# Side-chain requirements for a minibinder against a Rikenellaceae thioredoxin domain-containing protein

The site on this thioredoxin domain-containing protein from Rikenellaceae mixes aromatic and aliphatic side chains with polar loops. A binder must therefore cover hydrophobic surface while compensating the polar groups it removes from water.

Target sequence: MKQLFVIIFATLVLPLTTQAQNVIVGDKTPDMHVRKWLMDTEPSEAEYSCLLFFHSRSHLCQQALTSLKRHISNYGDRLNLTIITKEAYEQAGVALTEHLKERIGVAFDDNGKTFRYFGVKFIPFCVITHKKRVVWCGNGALLNDETMSKIITTK

Starting minibinder, 81 residues: EEIERLLRYAQEVQREGRGDEELEELVERVLELYRDDEEFRRQFQASLEEFREQFGPDSEEYRAAAVQNAINSINHAKFLQ

Here is the predicted structure of the unmutated complex.
Amino acid sequence: MKQLFVIIFATLVLPLTTQAQNVIVGDKTPDMHVRKWLMDTEPSEAEYSCLLFFHSRSHLCQQALTSLKRHISNYGDRLNLTIITKEAYEQAGVALTEHLKERIGVAFDDNGKTFRYFGVKFIPFCVITHKKRVVWCGNGALLNDETMSKIITTK
Amino acid sequence: EEIERLLRYAQEVQREGRGDEELEELVERVLELYRDDEEFRRQFQASLEEFREQFGPDSEEYRAAAVQNAINSINHAKFLQ
């Protein structure tokens, strides 16, 4: 009897909440289900993490990446970056190798599962977390220095 | 108040899969929200053009991208205040 109430309640809540948004500020991110990392190297952990949904042939993605690489330099060990793409390892891996650093990694989501779990509707889509909770998400091409300085608070 | 109402409208457009008239209104209201930020307006419009090229201007994928970009831009304005 009581387990039936719990199951019914959870079922009613889930359909109503999953329709519009997969990444919600204040919540934890969806699970990241990538099969392959460039050079088998994940970025070192940091207080803040940025995930950039990316494609090498998008001009706006290249702009966003250039800006985020500067932020990685400016924030040192406080910020890491994961570039995630549906491009195949064999086609994009060599070109993307130049971006690898201790706190910059490249993940290949060739089956699109992680893109779907995050509900990615456009690229460059960027998700920034603090201790696994989303503090900002949106168009990575719009993520300027002022915005980043408000996201990454000084101690 | 104005930002919160615009956010609720944008979320309704997304949830209900509304058509091109509502999307155009939403885009115009986001641009007005950022009337004093020329760089943001330029990048926001450039993003919409890239989405059109990628998906086609009359596609459901374009509408979904544009609406999500609008929602993220409205939340960004809240974050900046």
């Amino acid at each position: 009897m009581k387990q039936l109430f719990v199951i019914i309640f959870a079922t009613l809540v889930l359909p109503l909440t999953t329709q519009a948004q997969n990444v919600i500020v204040g919540d934890k991110t969806p699970d990241m289900h990538v099969r392959k990392w460039l050079m088998d190297t994940e970025p070192s952990e940091a207080e803040y993490s940025c995930l950039l949904f990316f494609h090498s042939r998008s001009h706006l993605c290249q702009q966003a990446l250039t800006s985020l690489k500067r932020h990685i330099s400016n924030y040192g060990d406080r910020l890491n970056l994961t570039i995630i793409t549906k491009e195949a390892y064999e086609q994009a891996g060599v070109a993307l190798t130049e971006h690898l650093k201790e706190r910059i990694g490249v993940a290949f989501d060739d089956n699109g599962k992680t893109f779907r779990y995050f509900g990615v509707k456009f690229i460059p889509f960027c998700v920034i977390t603090h201790k696994k909770r989303v503090v900002w998400c949106g168009n990575g091409a719009l993520l300027n220095d002022e915005t980043m300085s408000k996201i990454i608070t000084t101690k | 108040e104005e930002i919160e109402r615009l956010l609720r409208y944008a979320q309704e457009v997304q949830r209900e899969g509304r058509g091109d008239e509502e999307l155009e209104e939403l885009v115009e209201r986001v641009l007005e929200l950022y009337r004093d930020d020329e760089e943001f307006r330029r990048q926001f419009q450039a993003s919409l053009e890239e989405f059109r090229e990628q998906f086609g201007p009359d596609s459901e994928e374009y509408r979904a991208a544009a609406v999500q970009n609008a929602i993220n831009s409205i939340n960004h304005a809240k974050f900046l205040q």

All structures were modelled, and every binding outcome was predicted from them rather than measured.

The starting design met the target mainly through its third and fourth helices. Each candidate carried mutations in the parent sequence, the best binder up to that point, and was set aside unless stated otherwise.

## 1. Binder positions 14, 50 and 55

The first candidate combined Gln14→Asn, Glu50→Gln and Phe55→Met. Glu50 had hydrogen-bonded to the target's Ser58 and Leu60 backbone, while the other two only grazed the target. With these mutations, predicted affinity fell sharply.

Gln50 still lay against target Leu60 but made neither bond, and the binder shifted, losing contacts along helix 4. A neutral amide may have been a poor substitute for the carboxylate, although this change was not isolated.

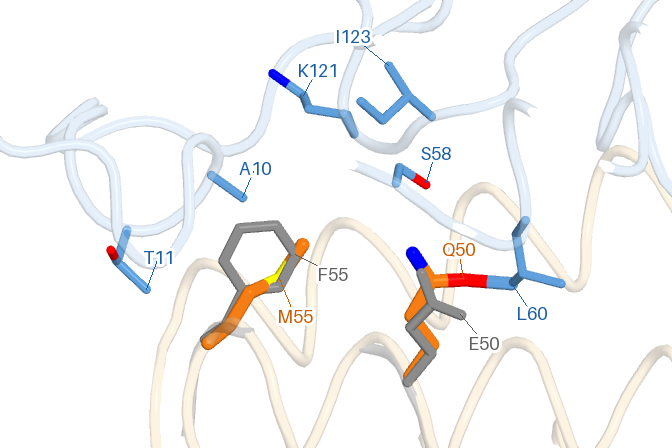
Glu50→Gln and Phe55→Met, with the old binder laid onto the new pose, showing old side chains in gray, new ones in orange, and target residues including Ser58, Leu60 and Lys121 in blue. Only one of the repeated predictions is pictured each time, with dashes for its possible hydrogen bonds; only those that persist from model to model count as bonds in the text.

## 2. Binder positions 46 and 50

Ala46→Val altered a residue at the edge of target Leu60, and Glu50→Ile replaced the hydrogen-bonding glutamate. The pair made for a much worse predicted binder. No reliable pose emerged, plausibly because an isoleucine side chain cannot accept hydrogen bonds.

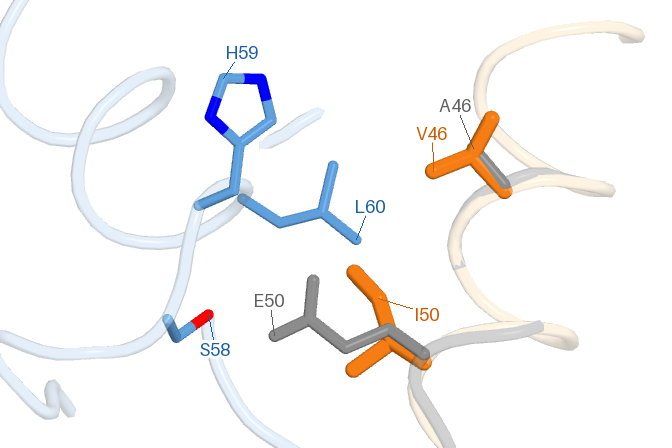
Glu50→Ile and Ala46→Val, laid onto the parent pose beside target Ser58, His59 and Leu60.

## 3. Binder positions 46, 50 and 65

Ala46→Leu and Glu50→Ser changed the same residues facing target Leu60, while Ala65→Leu replaced a light contact with target Lys121 and Phe122. Computed affinity trailed far behind that of the parent sequence. The binder could not be placed with confidence. Serine was probably too short to reproduce the glutamate's bonds, though either leucine could have contributed.

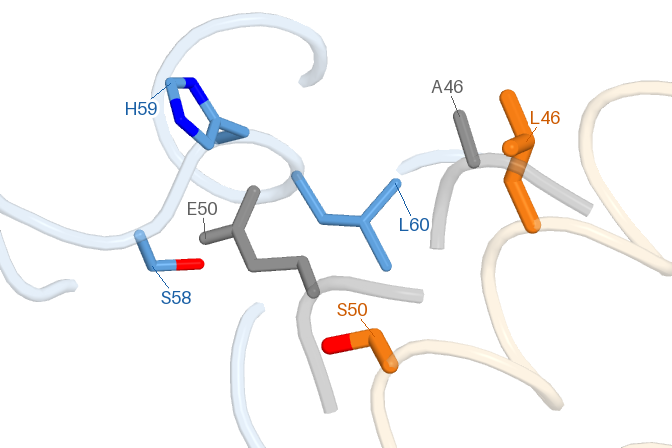
Glu50→Ser and Ala46→Leu near target Ser58, His59 and Leu60.

## 4. Binder positions 65 and 79

Ala65→Leu recurred with Phe79→Gln, which removed a ring resting on target Trp136, Lys150 and Ile151. The candidate was predicted to be far less able to bind. Its pose was uncertain, perhaps because a polar amide covers this largely nonpolar patch poorly.

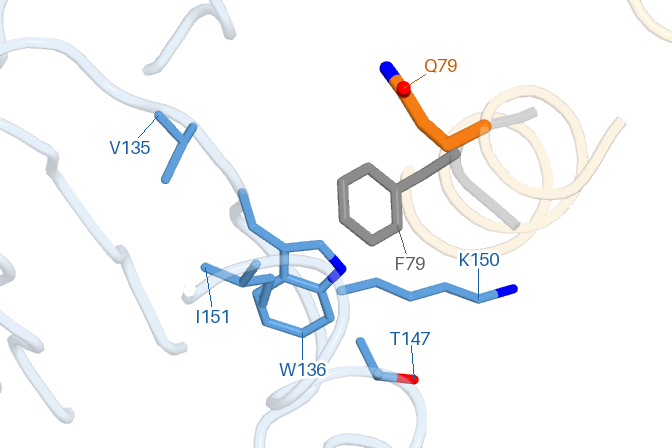
Phe79→Gln, laid onto the parent pose beside target Trp136, Lys150 and Ile151.

## 5. Binder positions 14, 47 and 69

The peripheral Gln14→Tyr accompanied Ser47→His and Asn69→Phe, which replaced both hydrogen-bond partners of target Asn139. Together they greatly weakened predicted binding. No dependable complex was obtained, and two rings may have crowded a space suited to small polar residues.

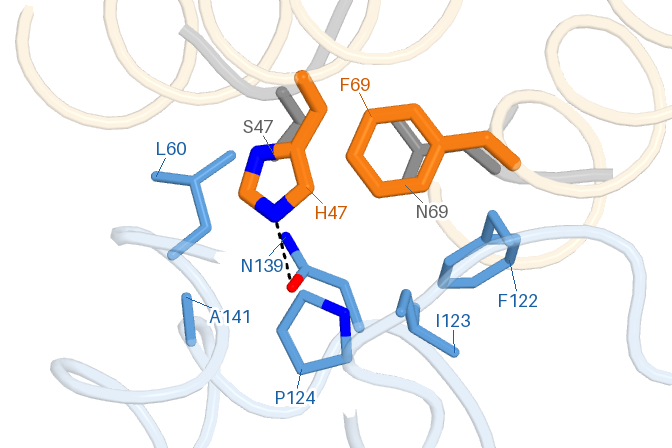
Ser47→His and Asn69→Phe near target Phe122 and Asn139.

## 6. Binder positions 51 and 73

Phe51→Met replaced a ring lying on target Phe122, and Ser73→Asp changed a marginal contact with target Leu142. Modelled engagement was much reduced. Met51 still met target Phe122, and Asp73 only brushed the target, so the contacts did not explain the loss. Poorer aromatic packing or a partly buried charge was a possible cause.

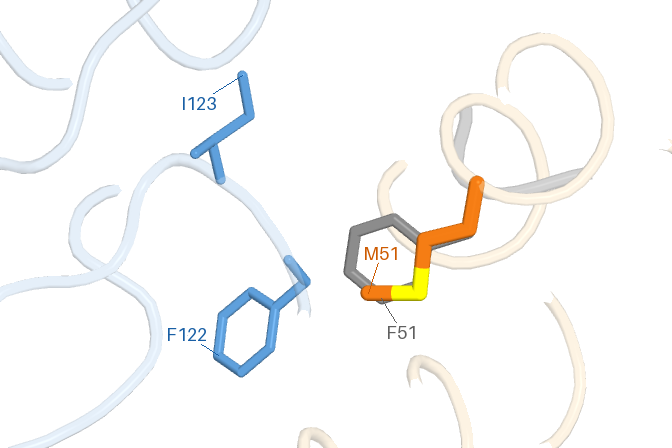
Phe51→Met beside target Phe122 and Ile123.

## 7. Binder positions 51 and 54

Phe51→Tyr added a hydroxyl to the ring on target Phe122, and Gln54→Phe changed a residue with no stable target contact. Predicted affinity rose, and this candidate became the parent sequence.

Tyr51 kept the ring contact, while Phe54 found no steady partner. Binder Glu50 gained contacts with target Ser58 and the His59 backbone, and binder Asn72 reached target Phe122, although one contact each with target Leu142 and Asn139 lapsed. The benefit may have come indirectly, through better seating.

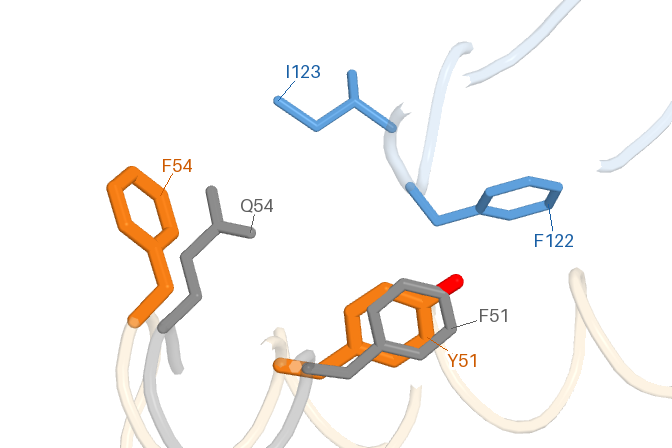
Phe51→Tyr and Gln54→Phe, with target Phe122 and Ile123.

## 8. Binder positions 50 and 79

Glu50→Tyr and Phe79→Val replaced the partners of target Ser58 and Trp136, respectively. They made for a far poorer binder in the prediction. No credible pose was found, as might follow from losing a polar anchor and a broad hydrophobic contact together.

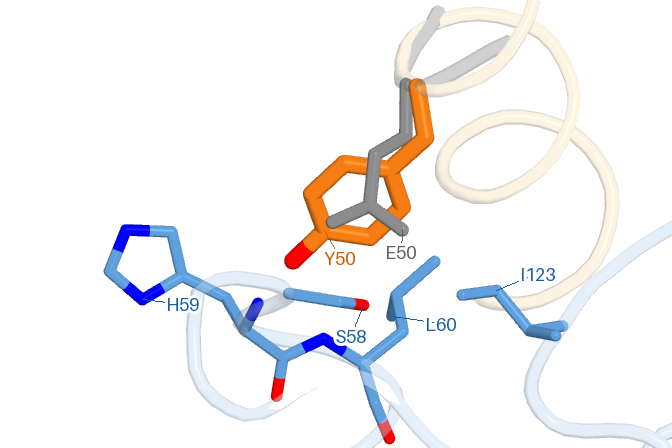
Glu50→Tyr, laid onto the parent pose near target Ser58, His59 and Leu60.

## 9. Binder positions 46, 47 and 69

Ala46→Gln, Ser47→Asn and Asn69→Ala altered residues touching target Leu60, Asn139 and Phe122, respectively. Expected affinity lay far below that of the parent sequence. The binding mode was unresolved, but enlarging two residues while shortening a third may have spoiled the central fit.

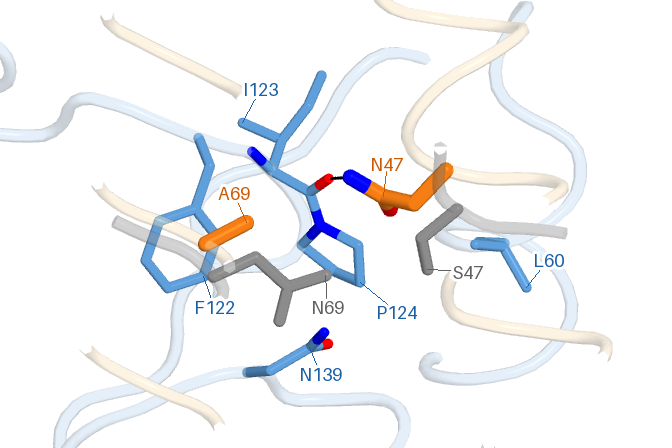
Ser47→Asn and Asn69→Ala near target Leu60, Phe122 and Asn139.

## 10. Binder positions 55 and 72

Phe55→Leu changed a residue skimming target Lys121, and Asn72→Tyr enlarged one resting on target Phe122 and Gly138. The candidate was predicted to be better able to bind, and both mutations were carried forward.

Tyr72 kept those contacts, added target Asn22, Phe125 and Cys137, and hydrogen-bonded to the target's Val23 backbone. Glycine leaves room for a ring to lie close to the main chain, which probably suited tyrosine. Other gains may have shared the credit: Leu55 met target Phe9, binder Phe54 reached target Ser58, and binder Gln14 and Gln68 bonded to target Asn22.

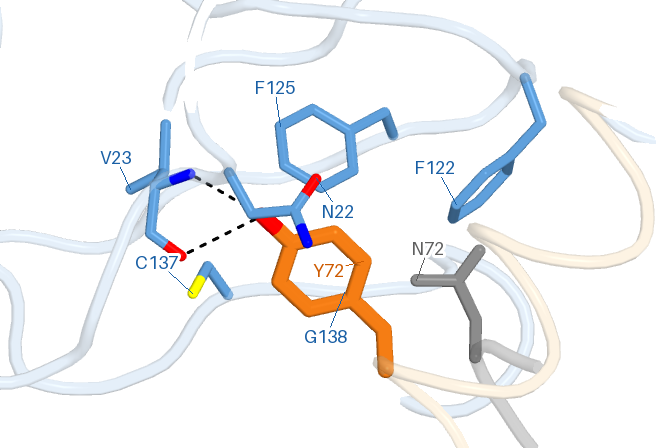
Asn72→Tyr among target Asn22, Val23, Phe122, Phe125, Cys137 and Gly138.

## 11. Binder positions 51, 72 and 79

Tyr51→Phe, Tyr72→Gly and Phe79→Leu changed rings lying on target Phe122, Phe125 and Trp136, respectively. Computed engagement dropped steeply. Phe51 held its contact, but Gly72 scarcely reached the target and Leu79 lost target Trp136. Reduced aromatic coverage seemed the likeliest cause.

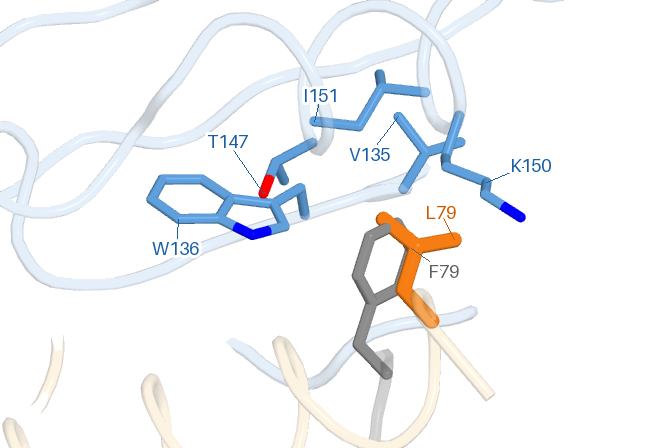
Phe79→Leu near target Trp136, Lys150 and Ile151.

## 12. Binder positions 39, 47 and 61

Glu39→Arg and Glu61→Lys reversed charges near target Asn144 and Val13, while Ser47→Trp replaced a partner of target Asn139. With these changes, predicted affinity fell.

Trp47 lay against target Leu60 and Phe122 and bonded to the Ile123 backbone, but binder Glu50 lost its bonds to target Ser58 and His59. The indole may have gained its contacts at the expense of a more valuable neighbour.

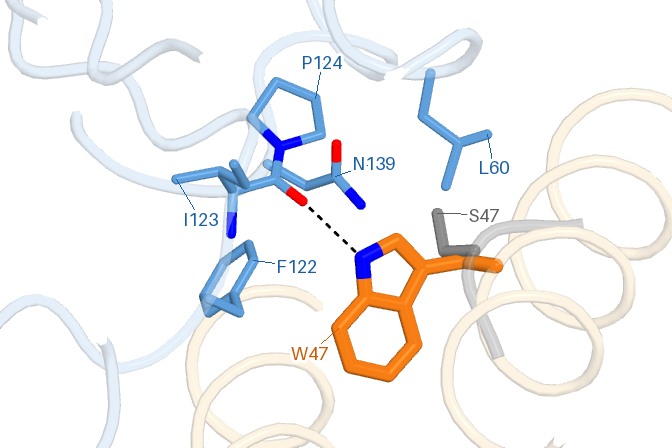
Ser47→Trp among target Leu60, Phe122, Ile123 and Asn139.

## 13. Binder positions 14, 40 and 76

Gln14→Glu and Phe40→Ile changed partners of target Asn22 and Leu142. His76→Leu replaced a residue that hydrogen-bonded to target Trp136 and packed against it, Leu142 and Thr147. The three made for a better predicted binder, which became the parent sequence.

Glu14 and Ile40 kept their partners, and Leu76 covered target Trp136 and Leu142 without the bond. Binder Gln43 gained a bond to target Gln63, and binder Phe79 reached target Thr147. Leucine may have been cheaper to bury than histidine, although no mutation was tested alone.

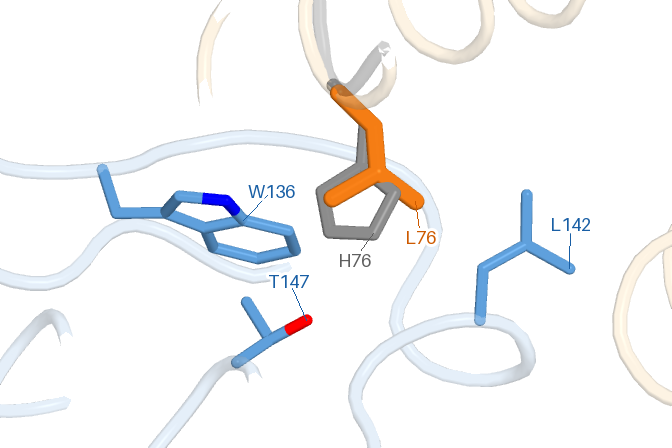
His76→Leu beside target Trp136, Leu142 and Thr147.

## 14. Binder positions 44, 46 and 72

Phe44→Tyr and Ala46→Glu altered residues beside target Leu142 and Leu60, while Tyr72→Phe removed the hydroxyl from the partner of target Val23. Predicted affinity roughly equalled that of the parent sequence, which was retained.

Phe72 preserved most of the ring's packing, but bonds to target Val23, Asn22 and Gln63 disappeared. Glu46 stayed on target Leu60. The ring thus appeared more important than its hydroxyl, unless closer packing of Tyr44 on target Leu142 masked a loss.

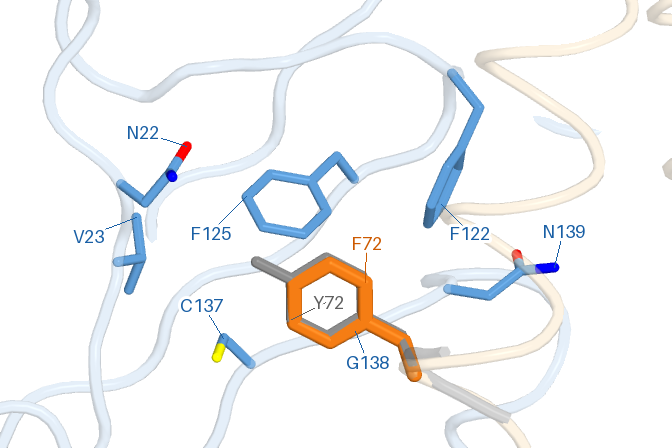
Tyr72→Phe among target Val23, Phe122, Phe125 and Gly138.

## 15. Binder positions 44 and 47

Phe44→Thr replaced a ring in faint contact with target Leu142, and Ser47→Thr added a methyl group to a partner of target Asn139. The candidate was expected to bind much less well.

Thr47 kept its bond, and contacts elsewhere were both gained and lost, leaving the size of the drop unexplained. Branching at position 47 may have been awkward, or Phe44 may have supported the binder's own fold.

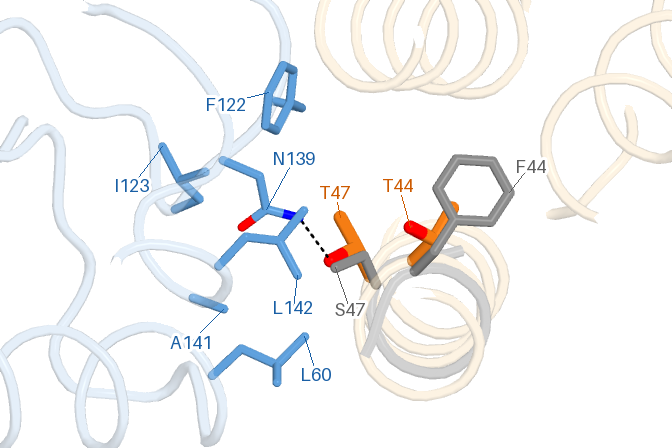
Ser47→Thr and Phe44→Thr near target Leu60, Asn139 and Leu142.

## 16. Binder positions 12, 27 and 37

Glu12→Arg, Val27→Leu and Asp37→Asn changed residues with no persistent target contact. They had essentially no effect on predicted binding and were not kept. The new side chains also stayed off the target, which probably explained the tolerance.

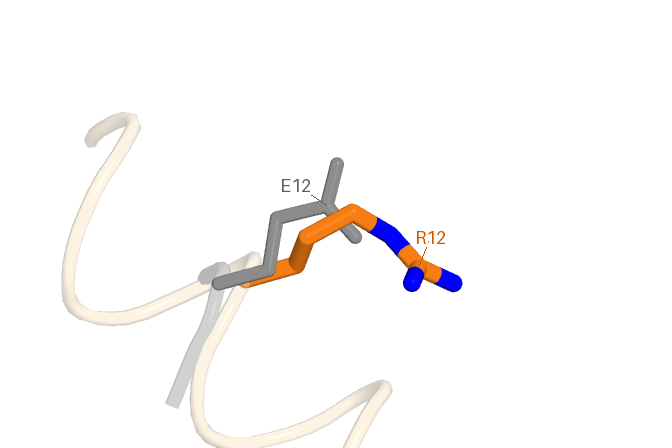
Glu12→Arg, with no target residue close enough to be drawn.

## 17. Binder positions 50 and 76

Glu50→Asp shortened the residue bonded to target Ser58 and the His59 and Leu60 backbone, and Leu76→Ile reshaped the contact with target Trp136 and Leu142. Modelled engagement was reduced.

Ile76 kept both partners, whereas Asp50 held target Ser58 but lost both backbone bonds. Since the charge was unchanged, reach probably mattered as well.

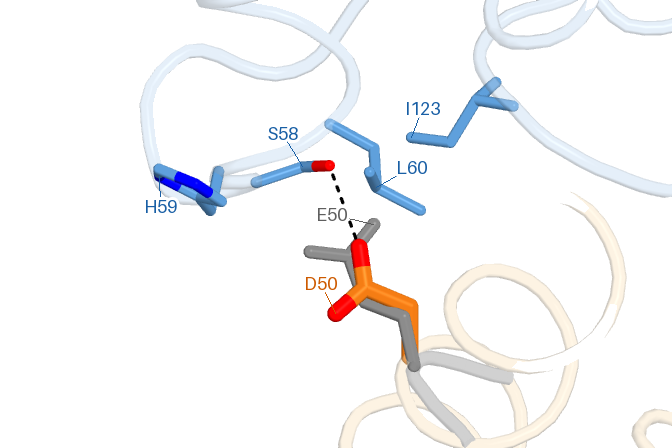
Glu50→Asp beside target Ser58, His59 and Leu60.

## 18. Binder positions 47 and 69

Ser47→Asn and Asn69→Leu replaced two residues that, in this parent sequence, both hydrogen-bonded to target Asn139. Predicted affinity declined.

Asn47 rested on target Leu60 and Leu69 on target Phe122 and Asn139, but neither made the bond, and bonds to target Asn22 and Val23 also lapsed. Covering an amide without satisfying it was a plausible penalty.

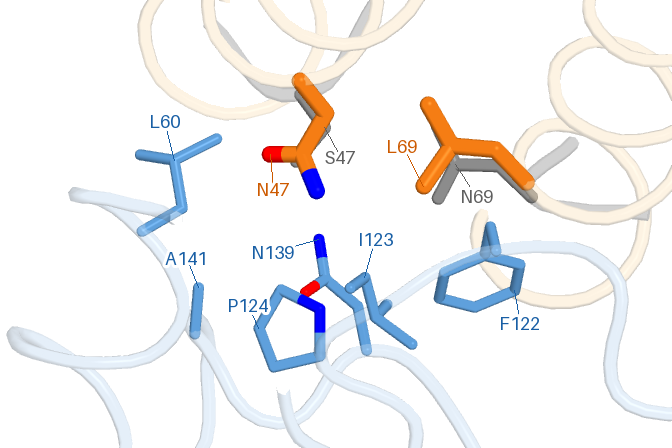
Ser47→Asn and Asn69→Leu near target Leu60, Phe122 and Asn139.

## The resulting design and the target's preferences

Candidate 13 was the best overall and was predicted to bind far better than the starting design. It carried Gln14→Glu, Phe40→Ile, Phe51→Tyr, Gln54→Phe, Phe55→Leu, Asn72→Tyr and His76→Leu.

Final sequence: EEIERLLRYAQEVEREGRGDEELEELVERVLELYRDDEEIRRQFQASLEEYREFLGPDSEEYRAAAVQNAIYSINLAKFLQ

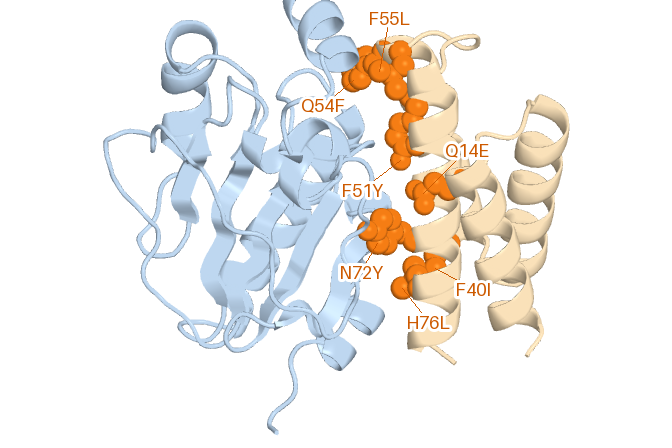
The final complex, with the target pale blue, the binder pale orange and side chains that differ from the start as orange spheres.

Because mutations always came in groups, preferences at single positions remained inferences. On binder helix 4, the predictions favored an aromatic ring at 72 over target Phe122, Phe125 and Gly138, with leucine at 76 and phenylalanine at 79 around target Trp136. On helix 3, they favored a ring at 51 against target Phe122 and glutamate at 50, long enough to reach both target Ser58 and the adjoining backbone. Binder Ser47 and Asn69 supplied compact polar partners for target Asn139.

The predictions disfavored candidates that replaced binder Glu50 or Asn69, enlarged Ser47, or removed the ring at 44, 51, 72 or 79. They favored extending hydrophobic coverage while leaving the polar anchors in place.